# Substitutions in a minibinder against a Vibrio acyl-CoA synthetase

Target, acyl-CoA synthetase from Vibrio (possibly a single domain): MKALITILCMFFAFTATAGERMVQNNKKLYSDTFASKEEAINAGFNMYDSLASANDNQLRWKLNPTGQSVVGHSMNVESAQVRVEEVPVSRGTVEYRAIVDVDFNYRVNEDGR

Starting design, an 87-residue minibinder: GKKRLLAVLIIEGDETYYVIWEVKRLSNGNNRYSFEFVDAVDDDEELREFLRERGFAYRPRKVDYGESLKRILKGVENYEQYLFEEQ

Folding the sequences together gives this model.
Amino acid sequence: MKALITILCMFFAFTATAGERMVQNNKKLYSDTFASKEEAINAGFNMYDSLASANDNQLRWKLNPTGQSVVGHSMNVESAQVRVEEVPVSRGTVEYRAIVDVDFNYRVNEDGR
Amino acid sequence: GKKRLLAVLIIEGDETYYVIWEVKRLSNGNNRYSFEFVDAVDDDEELREFLRERGFAYRPRKVDYGESLKRILKGVENYEQYLFEEQ
């Protein structure tokens, strides 16, 4: 009986409550630029590690969706991918920047704003 | 110049926590400020440790950055602002 009740409570915790809706979103987190690609890769994975170890409050403000009333503790990362891009800074000179491309979902209050 | 950190105490029901921003004064025309997210910490003890690790004395100054910060904190109805300056 206790295991059955626990499972039922978990399922109810994942359902939307009245006045809330789920939103899916994407955000790109950018590093500074670097002279070497290796530095940009390291920066990208440091940003990824920071995201992966973030608690709910850190995650909420690190991703901070614009103009929405986010329900506390509702933010979930669906995927995060590190890539590096070249940034031309002058003729014949490039620098490198990491991007962490984050897909995530969260709940918002129905008034949304 | 010396860095300035803004600790925003978020009050949501029974939960409180701090969101920490670096504050920079912009020099292009008007007295304007930028706020760069630094971290979030759970309570006063964590805030004190966060500040100590970064060379800040725990000397909170209650402030109000007005509409600039309210835009950043969209959807947050109850909060307090405390400024700290690097030693």
């Amino acid at each position: 009986m206790k295991a059955l009740i626990t499972i039922l409570c978990m399922f109810f915790a994942f359902t939307a409550t009245a006045g809330e809706r789920m939103v899916q979103n994407n955000k790109k987190l950018y590093s500074d630029t670097f002279a070497s690609k290796e530095e940009a890769i390291n920066a990208g994975f440091n940003m990824y590690d920071s995201l992966a170890s973030a608690n709910d409050n850190q995650l909420r403000w690190k991703l901070n969706p614009t103009g929405q009333s986010v329900v506390g503790h509702s933010m979930n990362v669906e995927s995060a991918q590190v890539r590096v891009e070249e940034v031309p800074v002058s003729r014949g000179t490039v620098e490198y920047r990491a991007i962490v491309d984050v897909d995530f979902n969260y709940r918002v209050n129905e008034d949304g704003r | 110049g010396k860095k300035r950190l803004l600790a925003v105490l978020i009050i949501e029901g029974d939960e409180t926590y701090y969101v920490i921003w670096e504050v920079k004064r912009l020099s292009n025309g008007n007295n304007r400020y930028s706020f760069e997210f630094v971290d979030a910490v759970d309570d006063d003890e964590e805030l004190r440790e966060f500040l100590r690790e970064r060379g800040f004395a725990y000397r909170p100054r209650k402030v109000d950055y007005g509409e600039s910060l309210k835009r950043i904190l969209k959807g947050v109805e109850n909060y307090e602002q405390y400024l700290f300056e690097e030693q």

The target site comprises helical residues Asn57, Gln58, Arg60, Trp61 and Lys62, with loop residues including Asn64, Gly67, Gln68 and His73. The binder meets it with its second and third strands, its second helix and the following loop.

All structures and binding effects here are computed, and none is measured. Each round makes substitutions in the best binder so far, called the parent.

## 1. Tyr17 to Thr and Val76 to Glu

With Tyr17 to Thr and Val76 to Glu applied, predicted binding deteriorates sharply. In the parent, Tyr17 on the second strand lies against target Asn57 and Trp61 and hydrogen-bonds to the latter, which loop residue Val76 also touches. The variant has no reliable pose. Losing the ring or putting a charge beside the tryptophan could each be responsible.

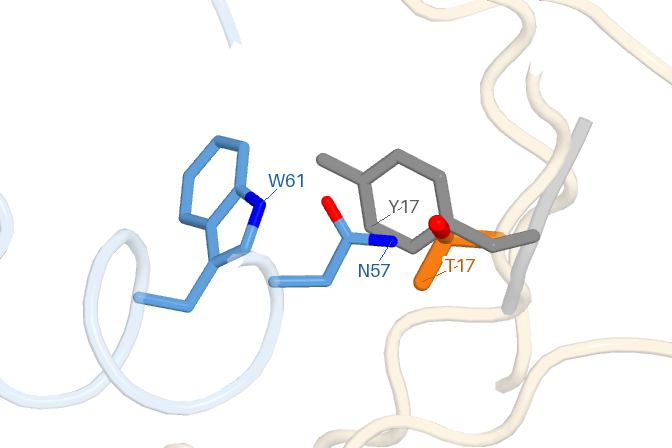
Tyr17 to Thr overlaid on the parent's pose near target Asn57 and Trp61, with the old side chain gray, the new one orange and target residues blue. These views use one predicted model apiece and draw its polar contacts as dashes; some don't hold up in repeat predictions, and the text doesn't count them.

## 2. Phe37 to Lys and Lys74 to Glu

It would seem that Phe37 to Lys with Lys74 to Glu leaves predicted affinity far lower. Phe37, on the third strand, rests against target Trp61 and Lys62, while loop residue Lys74 meets target Gly67. The variant cannot be placed with confidence. A lysine facing target Lys62 may be repelled, but the charge reversal at 74 could also contribute.

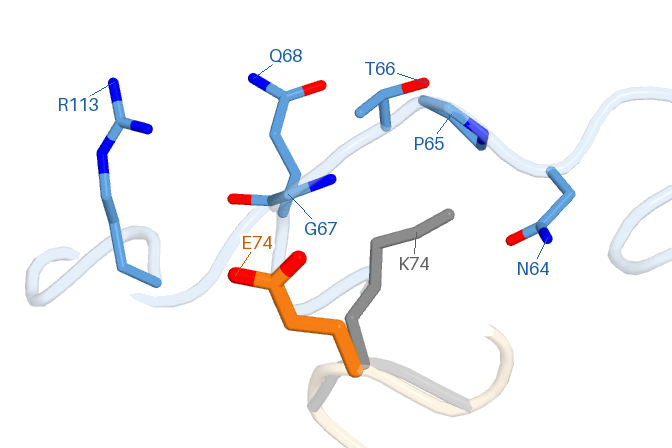
Lys74 to Glu overlaid on the parent's pose, with target Asn64 through Gln68 and Arg113.

## 3. Tyr17 to Trp

Tyr17 to Trp is predicted to reduce binding greatly. No dependable pose remains to preserve the tyrosine's contacts with target Asn57 and Trp61. Tryptophan is bulkier and lacks the hydroxyl, so aromatic character alone appears insufficient here.

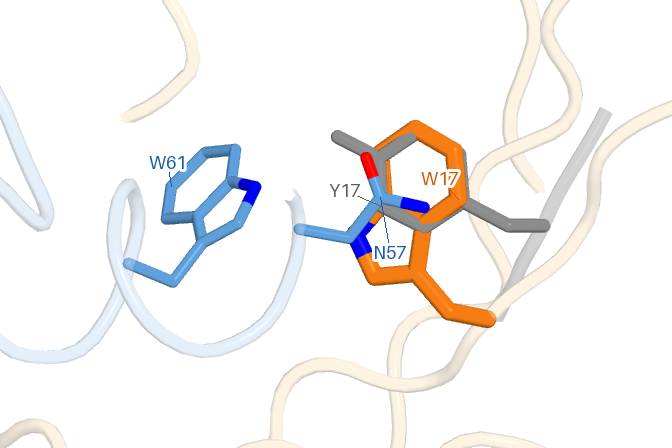
Tyr17 to Trp, with target Asn57 and Trp61.

## 4. Trp21 to Phe and Ile72 to His

For Trp21 to Phe with Ile72 to His, computed affinity is diminished versus the parent. Second-strand Trp21 reaches target Trp61, whereas phenylalanine makes no consistent target contact. On the second helix, Ile72 grazes target Trp61 and Asn64, and histidine grazes only Trp61. Binder Lys74 also loses target Gly67. The smaller ring at 21 is a plausible cause, though it is not isolated.

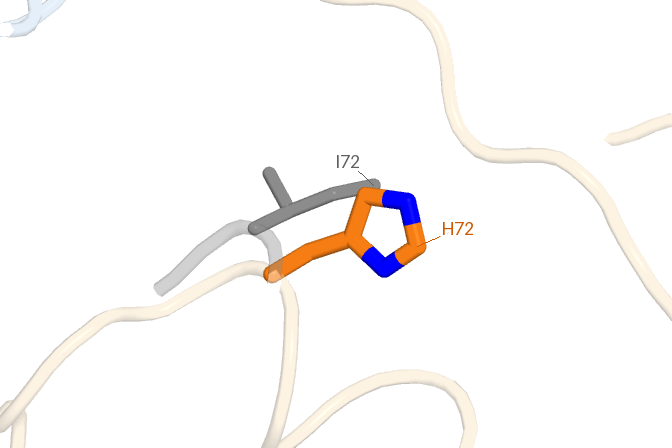
Ile72 to His, with no target residue near enough to draw.

## 5. Trp21 to Tyr

Relative to the parent, Trp21 to Tyr weakens predicted binding. Tyrosine only brushes target Trp61, and a new salt bridge from binder Glu12 to target Arg60 does not make up the difference. Both single-ring replacements lose contact, suggesting that this position needs tryptophan's broad double ring.

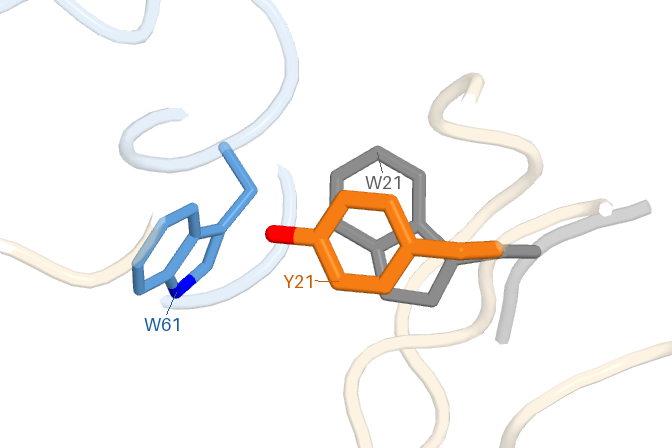
Trp21 to Tyr, with target Trp61.

## 6. Phe37 to Ile

Phe37 to Ile appears to leave modelled affinity lower. Isoleucine keeps the contact with target Trp61 but gives up Lys62. A flat ring can probably span the tryptophan and the hydrocarbon part of the lysine in a way that a shorter, branched side chain cannot.

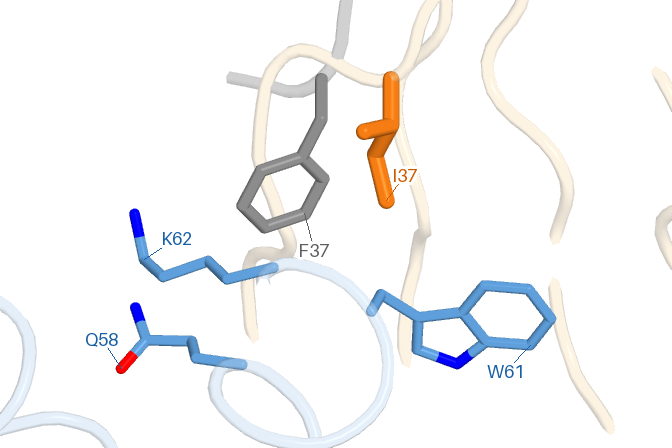
Phe37 to Ile, with target Gln58, Trp61 and Lys62.

## 7. Asp39 to Val

With Asp39 to Val applied, binding is expected to be much reduced. Asp39, on the third strand, hydrogen-bonds to target Gln58, and the variant's placement is uncertain. Valine's side chain cannot accept a hydrogen bond from the glutamine amide, which may explain the loss.

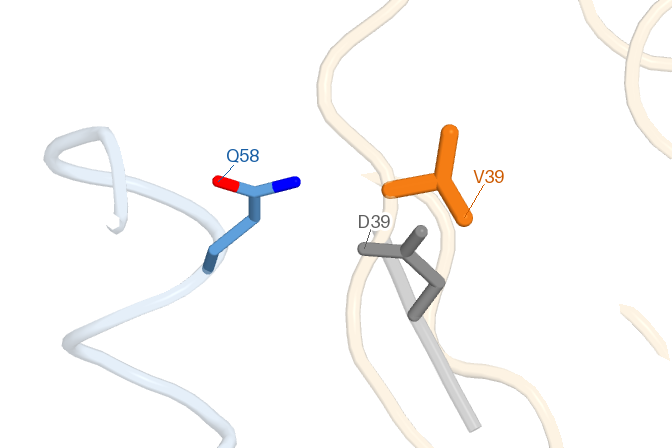
Asp39 to Val overlaid on the parent's pose, with target Gln58.

## 8. Ile10 to Tyr and Phe37 to Leu

Under Ile10 to Tyr and Phe37 to Leu, predicted affinity falls far below the parent's. First-strand Ile10 is only marginally in contact with target Trp61, while Phe37 covers both Trp61 and Lys62. No trustworthy pose emerges. Crowding by the tyrosine and loss of the ring at 37 are both possible causes.

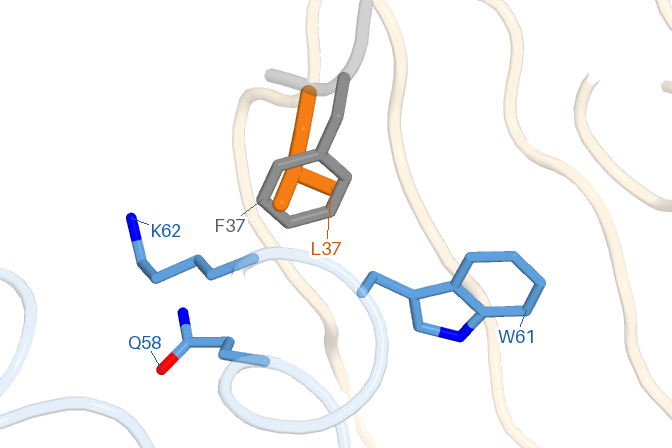
Phe37 to Leu, with target Gln58, Trp61 and Lys62.

## 9. Asp39 to Glu and Ala40 to Phe

For Asp39 to Glu with Ala40 to Phe, computed binding deteriorates severely. Both third-strand residues engage target Gln58 in the parent, Ala40 through a backbone hydrogen bond and close packing. The variant's binding mode is unresolved. Glutamate keeps the charge but extends it farther, and phenylalanine adds considerable bulk, so either could spoil the fit.

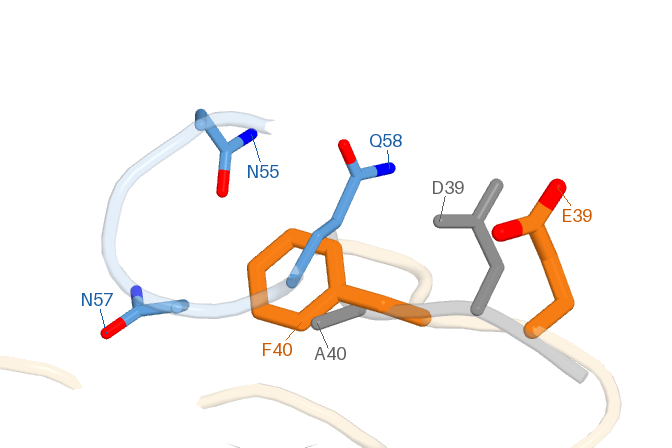
Ala40 to Phe and Asp39 to Glu, with target Asn55, Asn57 and Gln58.

## 10. Tyr17 to Asn and Ala40 to Leu

Tyr17 to Asn together with Ala40 to Leu leaves expected affinity much lower. The pair removes a ring from target Trp61 and enlarges the residue against target Gln58. Without a credible pose, the contacts cannot say which matters more.

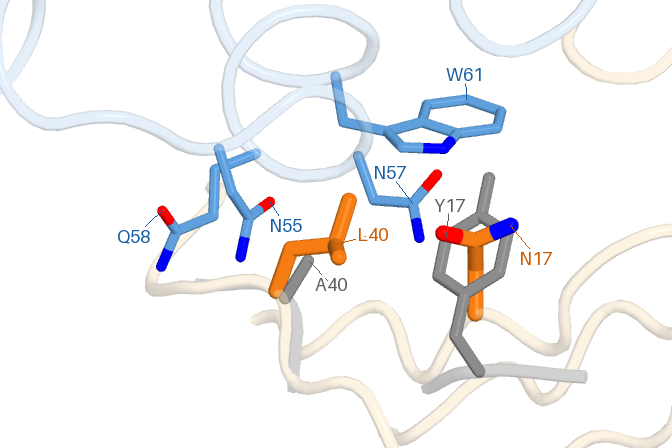
Tyr17 to Asn and Ala40 to Leu overlaid on the parent's pose, with target Asn55, Asn57, Gln58 and Trp61.

## 11. Glu15 to Thr and Val19 to Met

With Glu15 to Thr and Val19 to Met applied, predicted binding is heavily reduced. On the second strand, Glu15 hydrogen-bonds to target Asn57 and His73, and Val19 sits against target Trp61. The variant finds no well-defined position. Threonine may be too short for those bonds, or methionine too long for the space.

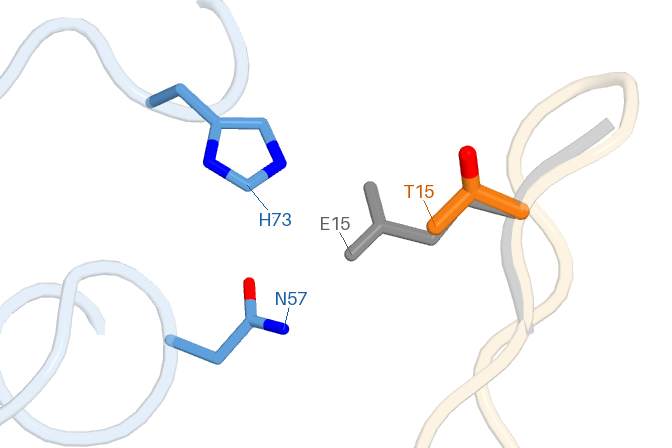
Glu15 to Thr overlaid on the parent's pose, with target Asn57 and His73.

## 12. Tyr17 to Asn

With Tyr17 to Asn alone, modelled affinity is greatly diminished. Again there is no reliable pose, so this substitution suffices for a loss like that in round 10. Asparagine can hydrogen-bond but offers little surface to target Trp61. Alongside the threonine and tryptophan variants, this suggests a need for tyrosine's particular combination of shape and hydroxyl.

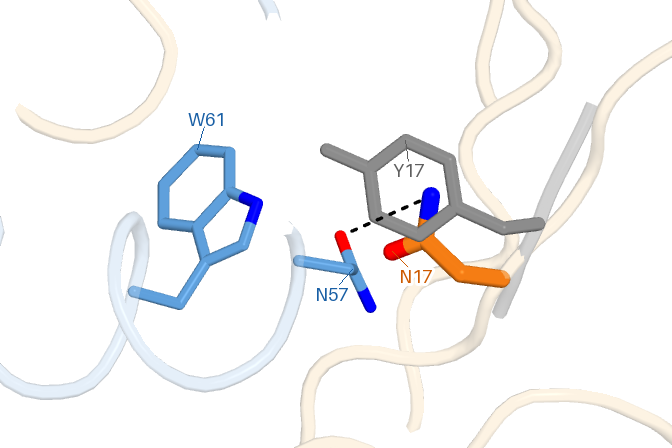
Tyr17 to Asn, with target Asn57 and Trp61.

## 13. Gly13 to Asp and Asp42 to Gly

With Gly13 to Asp and Asp42 to Gly, predicted binding improves, and the variant becomes the parent. Loop position 13 has no persistent target contact before or after, and third-strand position 42 loses a faint one with target Asn55.

The gains lie elsewhere. Binder Arg71 forms a backbone-to-backbone hydrogen bond with target Gly67, binder Ile72 a backbone hydrogen bond to target Asn64, and binder Lys74 a contact with target Gln68. The pair may indirectly help the binder settle against this loop, but neither substitution can be credited alone.

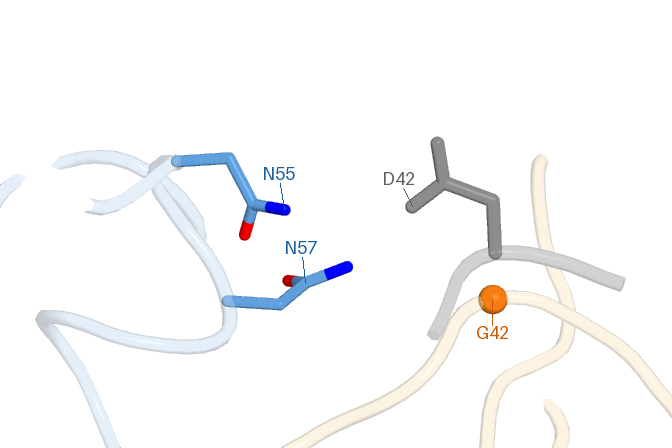
Asp42 to Gly, with target Asn55 and Asn57.

## 14. Arg71 to Asp

It would seem that Arg71 to Asp leaves computed affinity higher, and it is carried forward into the parent. This second-helix residue keeps its backbone hydrogen bond to target Gly67, so the contacts do not explain the gain. A more negative binder might suit a site bearing Arg60 and Lys62, though that is conjecture.

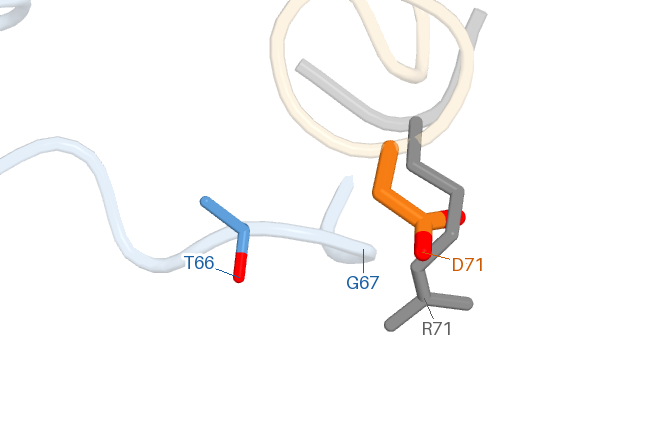
Arg71 to Asp, with target Thr66 and Gly67.

## 15. Asp39 to Leu

With Asp39 to Leu applied, binding is predicted to drop steeply. The hydrogen bond to target Gln58 gives way to a glancing contact. Binder Tyr17 also loses its packing against target Trp61, and binder Ile72 its bond to target Asn64.

A salt bridge from binder Glu12 to target Arg60 and a backbone bond from binder Ala40 to target Gln58 appear but do not compensate. As with valine, removing the carboxylate seems to unsettle the wider interface.

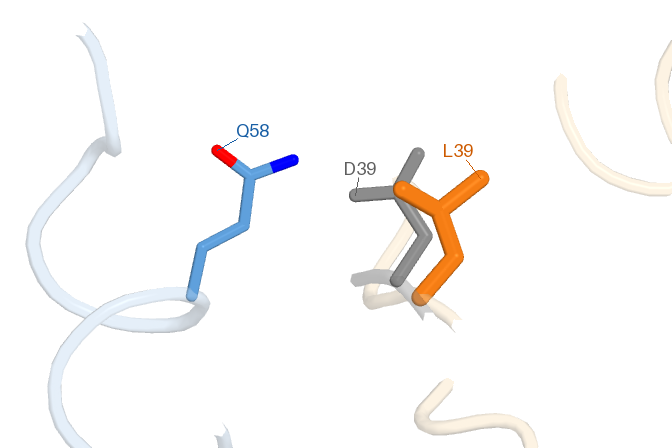
Asp39 to Leu, with target Gln58.

## 16. Phe37 to Tyr and Ala40 to Val

For Phe37 to Tyr with Ala40 to Val, predicted affinity is roughly retained, and the parent stays in place. Tyrosine keeps target Trp61 and Lys62 but drops the Gln58 contact that Phe37 makes in this parent. Valine, like alanine, nestles against target Asn57 and Gln58. Keeping a ring at 37 and adding little bulk at 40 appears tolerable, although opposing effects could be cancelling.

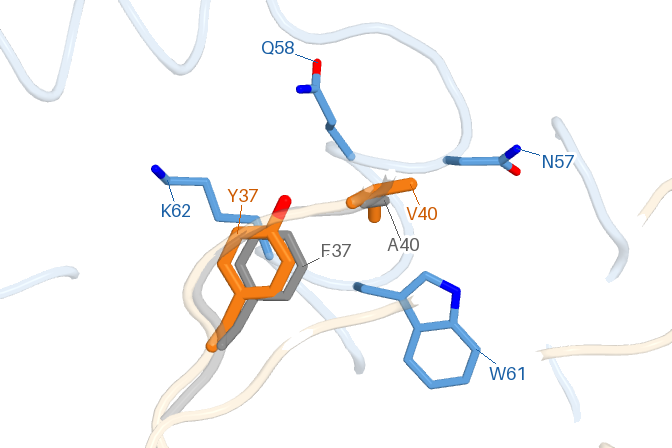
Phe37 to Tyr and Ala40 to Val, with target Asn57, Gln58, Trp61 and Lys62.

## 17. Phe37 to Thr

Relative to the parent, Phe37 to Thr makes modelled binding far weaker. Phenylalanine spans target Gln58, Trp61 and Lys62, whereas the threonine variant has no convincing pose. A small, polar side chain probably leaves too much of that surface uncovered.

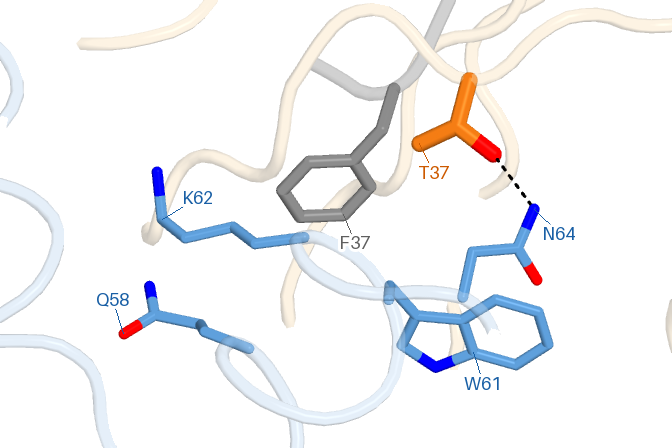
Phe37 to Thr, with target Gln58, Trp61, Lys62 and Asn64.

## 18. Phe37 to Leu

Phe37 to Leu alone leaves expected affinity far lower. The variant cannot be reliably positioned, so hydrophobicity does not seem to replace the ring's fit against target Gln58, Trp61 and Lys62. Isoleucine costs less in round 6, but on a different parent, and the contacts do not explain the difference.

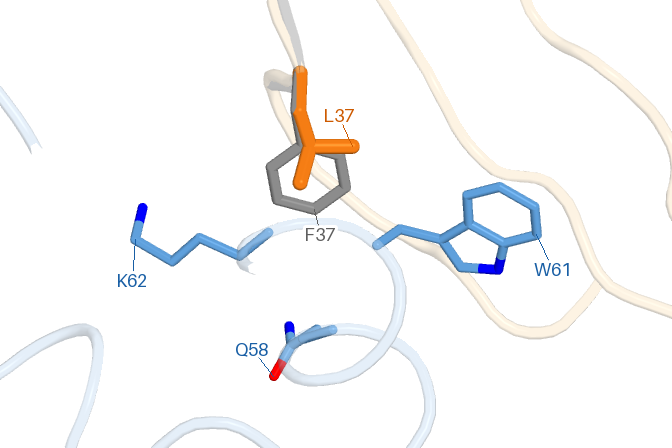
Phe37 to Leu overlaid on the parent's pose, with target Gln58, Trp61 and Lys62.

## What this target wants from a binder

The best design comes from round 14 and carries Gly13 to Asp, Asp42 to Gly and Arg71 to Asp. It is predicted to bind far better than the starting design, with a confidently modelled interface.

Final design: GKKRLLAVLIIEDDETYYVIWEVKRLSNGNNRYSFEFVDAVGDDEELREFLRERGFAYRPRKVDYGESLKDILKGVENYEQYLFEEQ

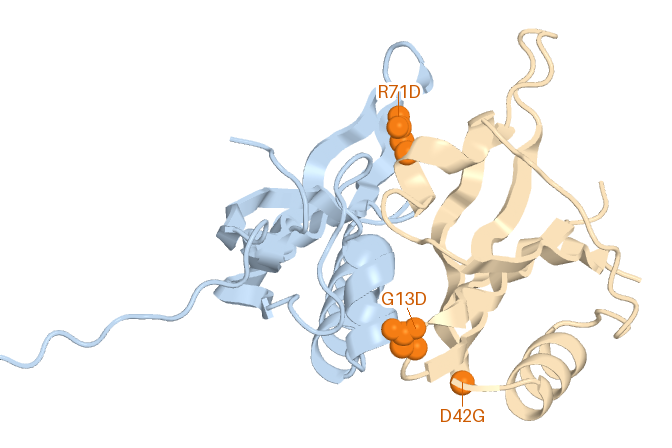
The final complex, with the target pale blue, the binder pale orange and side chains that differ from the start as orange spheres.

The predictions favor enclosing target Trp61 with binder Tyr17, Val19, Trp21, Phe37, Leu73 and Val76. They prefer tyrosine at 17, tryptophan at 21 and a six-membered aromatic ring at 37, which also covers target Lys62. Evidence for the aliphatic residues is thinner, since Val19 and Val76 change only in pairs and Leu73 is untested.

Around this cluster, they favor aspartate at binder position 39 for its hydrogen bond to target Gln58, and probably a small residue, alanine or valine, at 40. Binder Glu15 holds target His73, although its contribution is not isolated. Binder Asp71 and Ile72 bond through their backbones to target Gly67 and Asn64, and binder Lys74 lies along target Gly67 to Ser69.

The predictions argue against resizing the rings at 17 and 21, removing the ring at 37 or making 39 hydrophobic. Large residues at 40 are suspect, though tested only in pairs. The predicted gains come from peripheral substitutions that leave the cluster around target Trp61 intact.